# Mutating a minibinder against acyl-CoA transferase

The target was acyl-CoA transferase: MIVTHIRTTIRAYVVAMIKGSALVGSRVEASRARPLRRGELTSAFVYTPAEQSEDIDTDGSQNRRIRVKIDVVTKGEEDGRQDDLDGFALYVEQKFAADPHLGGLASATEYRSTDFAANTEGEKTLQVMSITYEVTAFTLNSDPETTL

The starting minibinder was: NNYSSKILTKKQMEEIKEAMREELEEVKKELGLDQEELMEVAIELFGKYENIAEQLADYEVLHELAEEEEQ

Co-folded model of the target and the binder:
């Protein structure tokens, strides 16, 4: 059995949870990886870029607030692509609403923000939309893990 | 309420991307990397930026490297 950090387990759970949308299908990864090599396909990536943790009590348990960032990256197109990205955002929000405790990994999940960037000066380049959630989890200080 | 949208000019984007390309070229020379090795380093070197413009530039540079590797 491999012992993994709670952040790794949350990333893997969220990856599995958001696969299957019309926009990205199965192209969801827990780190940016080779899917961008094809360049023409829209993909999503799940990161945990930040965490705030504090001890709850003397038995060594922690309250972890983990930032979960979901990027969807696509080739820049006209206005129709923004509607597709909004459709993905809706899909993600519906998934979190249906499973707000991530199968028991989290005591809470909360939407935080969405950020979008594109280059508009006539180049057919990438666009990115980042959706951020805060995921709250309790773990033991000496054992920041879950089993696979 | 917590939505932001940033549309960059070609010049703004190229300035960010050029800085990233220069960093990768220095790493490639210092470590003697081939193209496949450079791609692996780029995946790890450029992080998950909180600044959305830098994040977009990061993805565009990775895409450029991937197109070169397909040669």
């Amino acid at each position: 059995m491999i012992v993994t950090h709670i952040r790794t387990t949350i990333r893997a759970y969220v990856v599995a949870m958001i696969k299957g949308s019309a926009l990205v299908g199965s192209r969801v990864e827990a780190s940016r990886a080779r899917p961008l090599r094809r360049g023409e396909l829209t993909s999503a990536f799940v990161y945990t870029p930040a965490e705030q943790s504090e001890d709850i009590d003397t038995d060594g348990s922690q309250n972890r607030r983990i930032r979960v960032k979901i990027d969807v990256v696509t080739k820049g197109e006209e206005d129709g692509r923004q509607d597709d990205l909004d459709g993905f955002a809706l899909y993600v929000e519906q998934k979190f609403a249906a499973d707000p405790h991530l199968g028991g990994l989290a005591s809470a999940t909360e939407y935080r923000s969405t950020d979008f960037a594109a280059n508009t000066e006539g180049e057919k380049t990438l666009q990115v939309m980042s959706i951020t959630y805060e995921v709250t989890a309790f773990t033991l200080n000496s054992d920041p893990e879950t089993t696979l | 309420n917590n939505y932001s949208s940033k549309i960059l000019t070609k010049k703004q984007m190229e300035e960010i991307k050029e800085a990233m390309r220069e960093e990768l070229e220095e790493v490639k020379k210092e470590l003697g990397l081939d193209q496949e090795e450079l791609m692996e380093v780029a995946i790890e070197l450029f992080g998950k930026y909180e600044n959305i413009a830098e994040q977009l530039a990061d993805y565009e540079v990775l895409h450029e490297l991937a197109e070169e590797e397909e040669q």

All structures and binding outcomes described here were computed, and none was measured.

## Round 1: lysine 6 to glutamine, glutamine 55 to arginine

With these mutations, the binder was predicted to bind more tightly. Its strand residue 6 paired with target Phe116 and Ala118 through the backbone, regardless of the swap. In its third helix, Gln55 had hydrogen-bonded to target Lys69, whereas Arg55 formed a salt bridge with target Asp71 and lay against Tyr47. That charge pairing may explain the gain, though it was not tested alone. Both mutations entered the incumbent, the best design so far.

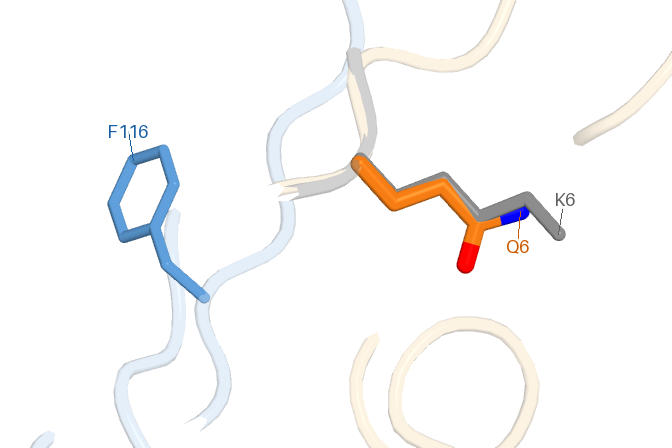
Lysine 6 to glutamine beside target Phe116, with the old side chain gray, the new one orange and target residues blue. Dashes in these pictures mark polar contacts in a single prediction; only those that persist from model to model count as bonds in the text.

## Round 2: leucine 8 to phenylalanine, glutamate 50 to serine

Under this pair, the modelled interface became weaker. Binder Phe8 kept its backbone bonds and added contacts with target Ala117 and Asn119. In a binder loop, however, Ser50 lost glutamate's salt bridge to target Arg67, which plausibly outweighed the extra packing. The incumbent stood.

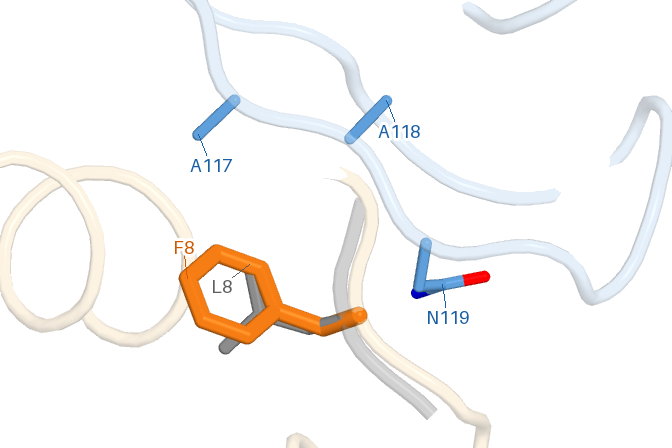
Leucine 8 to phenylalanine beside target Ala117, Ala118 and Asn119.

## Round 3: leucine 8 to histidine, lysine 48 to leucine, arginine 55 to histidine

Once the binder took on these mutations, its predicted engagement was severely impaired, and they were dropped. No reliable bound structure emerged. A short, mostly neutral histidine would struggle to replace Arg55's salt bridge to target Asp71, but that explanation remains a guess.

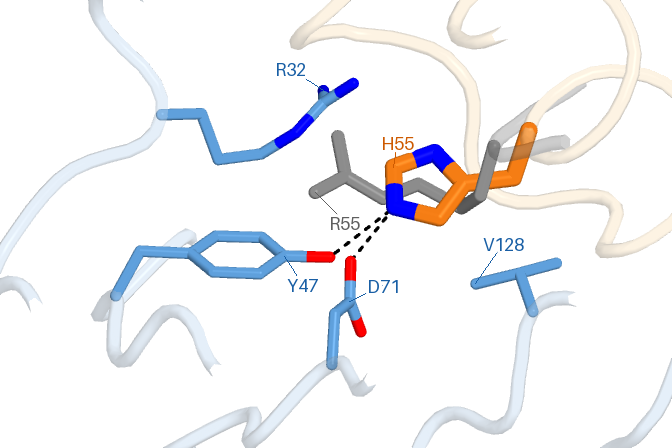
Arginine 55 to histidine, with target Arg32, Tyr47, Asp71 and Val128.

## Round 4: isoleucine 43 to glutamine, lysine 48 to histidine, histidine 63 to valine

With this trio, computed binding tightened. In the binder's second helix, Gln43 retained contact with target Arg32 and added Pro35, while residue 48 still only grazed target Pro49. Binder His63 had touched target Arg37 and hydrogen-bonded to the Leu36 backbone; Val63 instead rested against Leu36 and Arg38. A closer fit along this target loop may have helped. All three were carried forward.

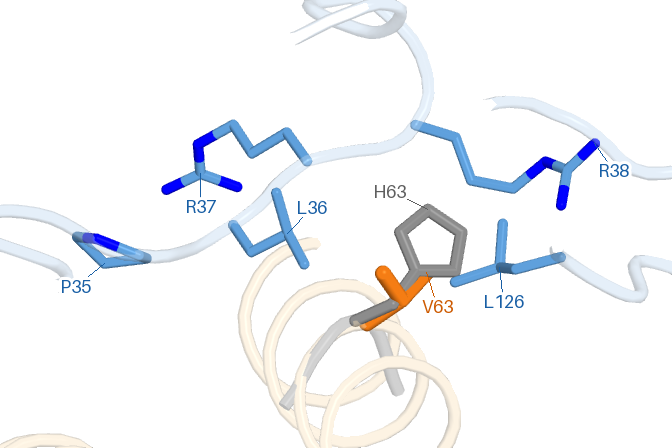
Histidine 63 to valine near target Pro35, Leu36, Arg37 and Arg38.

## Round 5: threonine 9 to arginine, lysine 10 to arginine, histidine 48 to glycine

Under these changes, the predicted interface became much weaker, and the incumbent remained. Binder Arg9 lost threonine's faint contacts, and Arg10 still touched target Glu121 but lacked the earlier backbone hydrogen bond. Such small shifts hardly explain the drop, although flexible Gly48 may have destabilized the binder's second helix.

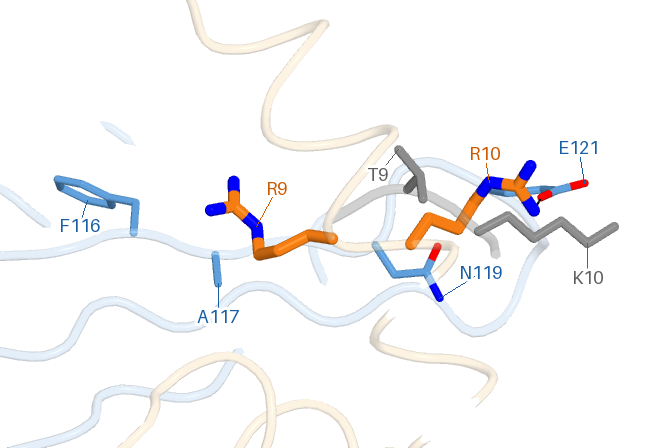
Threonine 9 and lysine 10 to arginine near target Asn119 and Glu121, with the old binder laid onto the new pose.

## Round 6: alanine 42 to methionine, leucine 56 to isoleucine, valine 63 to leucine

When the binder acquired these mutations, its modelled engagement fell sharply. Its Met42 found no stable partner, while Leu63 reached more target residues than valine had. Binder Ile56 kept most of leucine's contacts but lost target Asn119. Isoleucine branches near the backbone and may suit this helix less well, but the contacts offered no clear cause. None was kept.

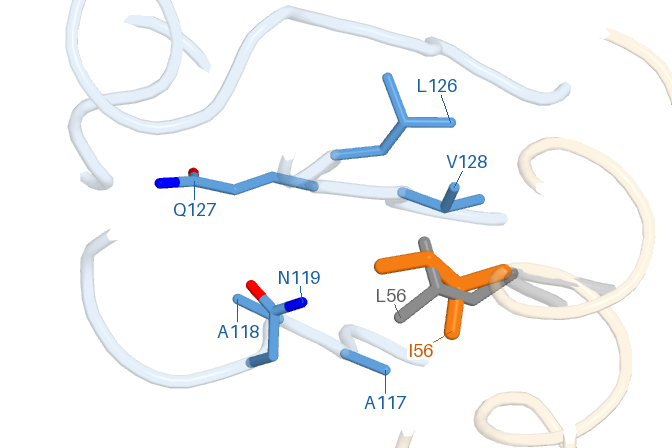
Leucine 56 to isoleucine among target Ala117, Asn119, Leu126 and Val128.

## Round 7: glutamate 50 to serine, tyrosine 59 to tryptophan

With this pair, the binder was expected to bind far less tightly. Its Ser50 gave up salt bridges to target Arg67 and Lys69. Its Trp59 still met target Leu36, Phe45, Val73 and Val128, but lost tyrosine's packing and hydrogen bonds with Tyr47 and Asp71. The missing charge, the bulkier ring or both could have been responsible. The incumbent held.

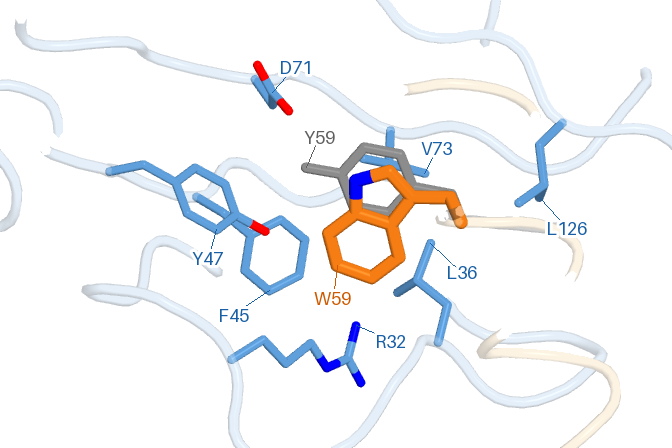
Tyrosine 59 to tryptophan among target Leu36, Phe45, Tyr47 and Asp71.

## Round 8: glycine 47 to leucine, isoleucine 52 to lysine, glutamate 60 to tryptophan

Under these mutations, the computed interface weakened greatly, and the variant was discarded. It could not be placed dependably on the target. Binder Ile52 had covered target Asp115, Phe116, Ala117 and Val128, a largely nonpolar patch where burying lysine would probably be costly. Binder Trp60 may also have forfeited glutamate's hydrogen bonds to target Asn119 and Leu126.

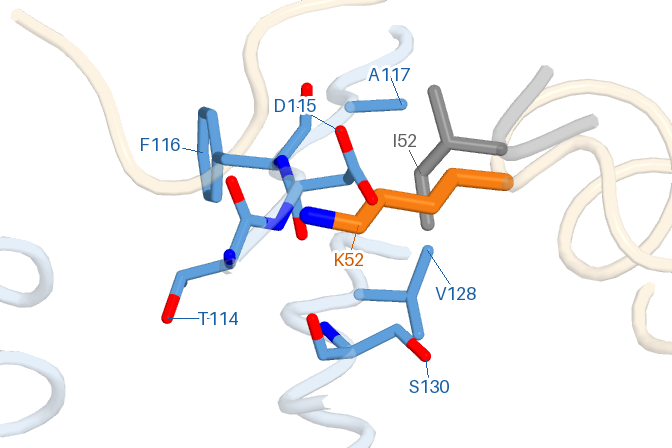
Isoleucine 52 to lysine near target Asp115, Phe116 and Val128, with the variant laid onto the earlier pose.

## Round 9: glutamine 6 to glutamate, isoleucine 52 to tryptophan, glutamate 70 to aspartate

After the binder took on this set, its predicted engagement was badly impaired, leaving the incumbent in place. The bound arrangement was again uncertain. Tryptophan may have been too large for binder position 52, and the shorter Asp70 might not have reached glutamate's partner, target Arg37.

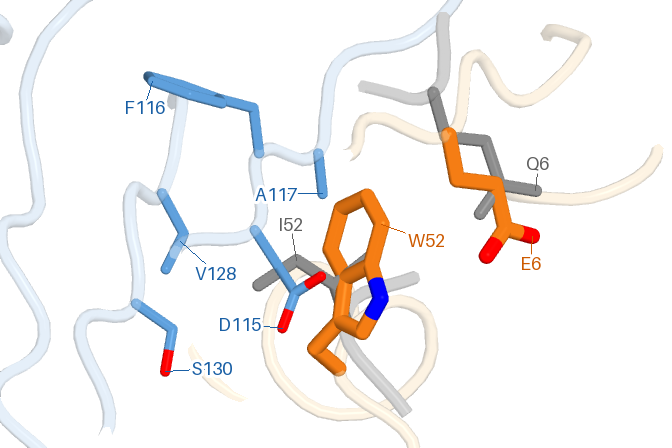
Isoleucine 52 to tryptophan and glutamine 6 to glutamate near target Phe116, Ala117 and Val128.

## Round 10: serine 5 to valine, isoleucine 7 to valine, aspartate 58 to phenylalanine

With these mutations, the binder was predicted to hold the target more tightly. Its Val5 settled against target Phe116 and its Val7 against target Thr120, where their predecessors had made only glancing contact. Valine favors strands and may have steadied this one. Binder residue 58 had no lasting contact before or after.

Elsewhere, binder Gln43 gained hydrogen bonds to target Arg32 and Ala33, while binder Tyr59 lost those to target Tyr47 and Asp71, suggesting the latter were dispensable. All three mutations joined the incumbent, their separate effects unresolved.

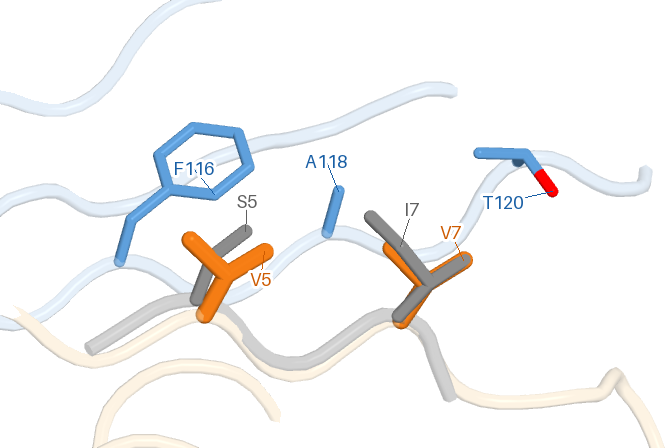
Serine 5 and isoleucine 7 to valine beside target Phe116, Ala118 and Thr120.

## Round 11: phenylalanine 46 to tryptophan, isoleucine 52 to leucine, leucine 56 to phenylalanine

Under this trio, the modelled interface became far weaker. Binder Trp46 added a hydrogen bond to target Asp71, and Leu52 reached target Ser130. However, binder Phe56 lost target Gln127, and Glu50 lost its bridge to target Arg67. The larger rings may have disturbed the surrounding fit despite the added contacts. The incumbent stayed.

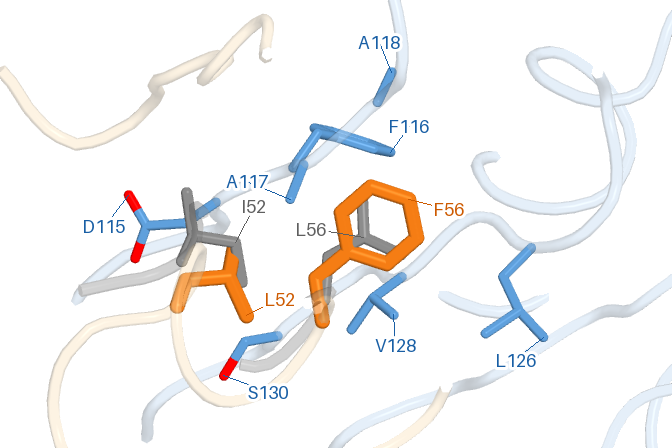
Leucine 56 to phenylalanine and isoleucine 52 to leucine over target Ala117, Leu126 and Val128.

## Round 12: asparagine 2 to histidine, glutamine 6 to aspartate, lysine 10 to glutamine

When the binder took on these changes, its predicted engagement was roughly preserved. Its His2 gained a hydrogen bond to target Asp115, Asp6 maintained the backbone pairing, and Gln10 traded contact with target Glu121 for hydrogen bonds to Asn119 and Gly122. New polar bonds may merely have replaced bonds to water. The incumbent was retained.

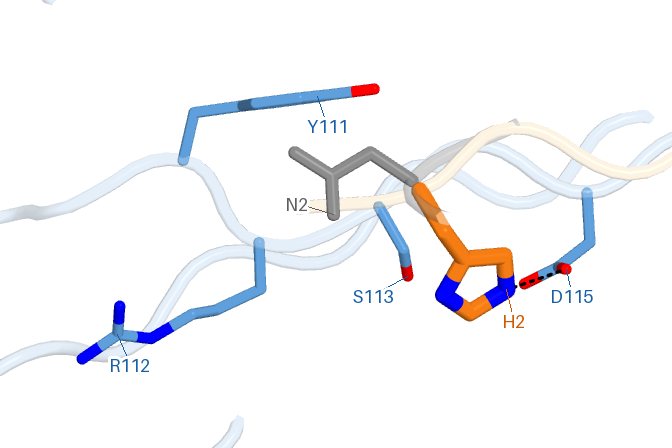
Asparagine 2 to histidine beside target Tyr111, Arg112, Ser113 and Asp115.

## Round 13: glutamate 44 to glutamine, isoleucine 52 to tyrosine

With this pair, computed binding was much looser, and neither was kept. Binder residue 44 stayed at the fringe of the interface, whereas Tyr52 lost target Phe116 and Val128 and picked up Ser130. Position 52 was thus the likelier cause, its long polar ring apparently fitting worse than compact isoleucine.

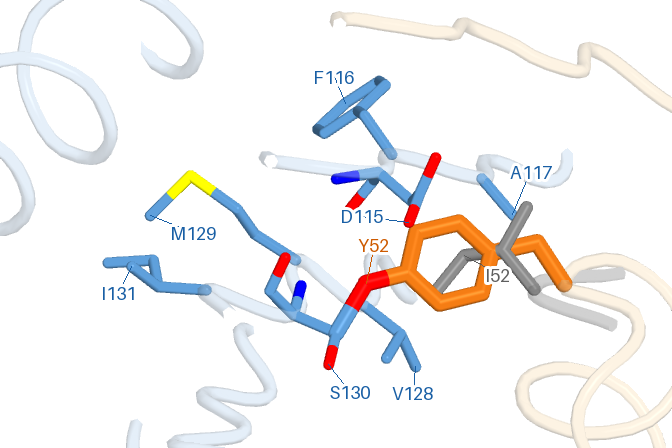
Isoleucine 52 to tyrosine among target Asp115, Phe116, Val128 and Ser130.

## Round 14: asparagine 2 to serine, glutamine 43 to phenylalanine

Under these mutations, the predicted interface weakened. Binder Ser2 still paired with the backbone of target Thr114. Binder Phe43 touched target Ala33 and Tyr47 but lost all of glutamine's hydrogen bonds, and nearby Phe46 lost its own packing. The new ring probably unsettled the second helix's fit, and the incumbent stood.

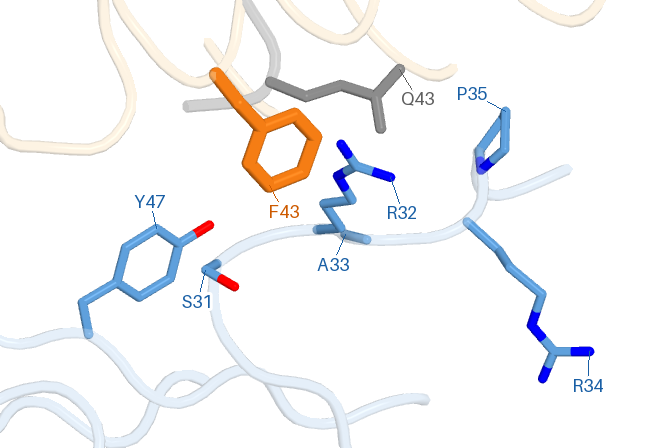
Glutamine 43 to phenylalanine near target Arg32, Ala33, Pro35 and Tyr47.

## Round 15: glycine 47 to methionine, glutamate 50 to tyrosine, leucine 62 to histidine

Once the binder carried this set, its expected engagement dropped steeply, and the set was rejected. No trustworthy complex was available to explain why. Binder residues 47 and 62 had only brushed the target, while Glu50 had bridged to target Arg67. Losing that charge, or crowding the space beside glycine, may have hurt.

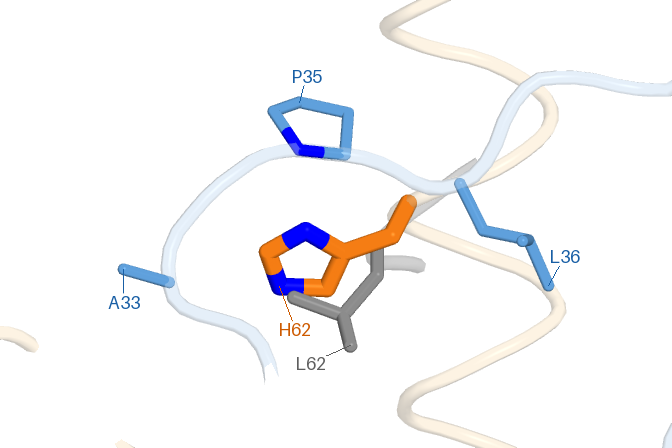
Leucine 62 to histidine, with target Ala33, Pro35 and Leu36.

## Round 16: glutamine 6 to tyrosine, phenylalanine 46 to asparagine

With these mutations, the binder was predicted to bind far less tightly. Its Tyr6 kept the backbone pairing. Its Phe46 had rested on target Ala33, Tyr47 and Asp71, but Asn46 scarcely reached Tyr47, and binder Gln43 lost its bonds to target Arg32 and Ala33. This suggested that positions 43 and 46 supported each other. Neither mutation was adopted.

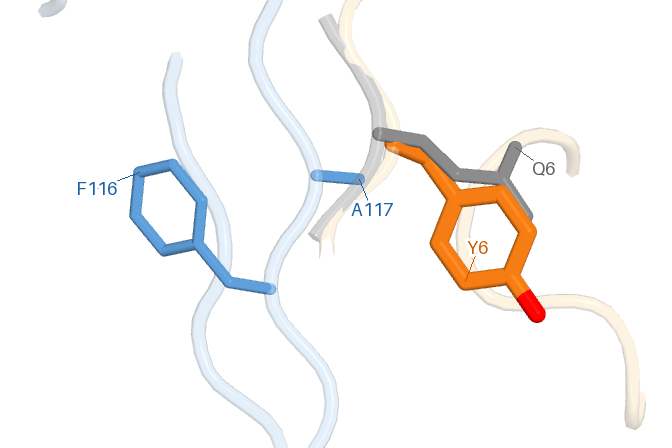
Glutamine 6 to tyrosine beside target Phe116 and Ala117.

## The final design and what the predictions favored

The best design combined the mutations of rounds 1, 4 and 10, and was predicted to bind far better than the start: NNYSVQVLTKKQMEEIKEAMREELEEVKKELGLDQEELMEVAQELFGHYENIAERLAFYEVLVELAEEEEQ

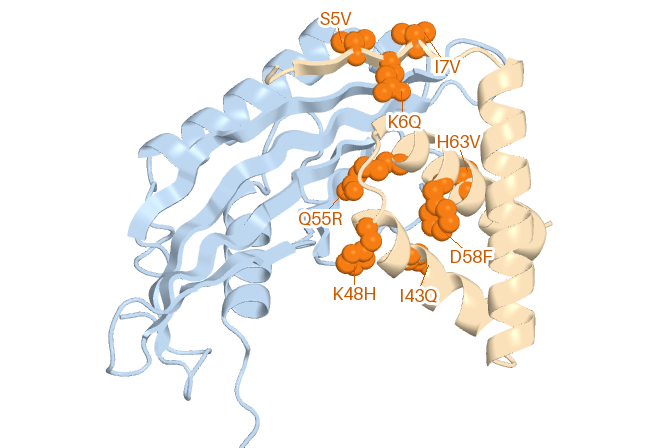
The final complex, with the target pale blue, the binder pale orange and side chains that differ from the start as orange spheres.

The predictions favored a binder strand paired through its backbone with target Thr114, Phe116 and Ala118, with valines at binder positions 5 and 7. That pairing survived several different side chains at position 6.

On the binder's helices, they favored compact, nonpolar Ile52 and Leu56 over target Ala117 and Val128, aromatic Phe46 against target Tyr47, and Tyr59 against target Phe45 and Val73. Polar Gln43 and small Val63 suited the target loop around Pro35. Complementary charges completed the interface, with binder Glu50 facing target Arg67 and binder Arg55 facing target Asp71.

The predictions disfavored designs with charge or large rings at binder position 52, extra bulk at 47, 56 or 59, phenylalanine at 43, or replacements for Phe46 or Glu50. Because mutations always came in groups, each of these preferences remains an inference.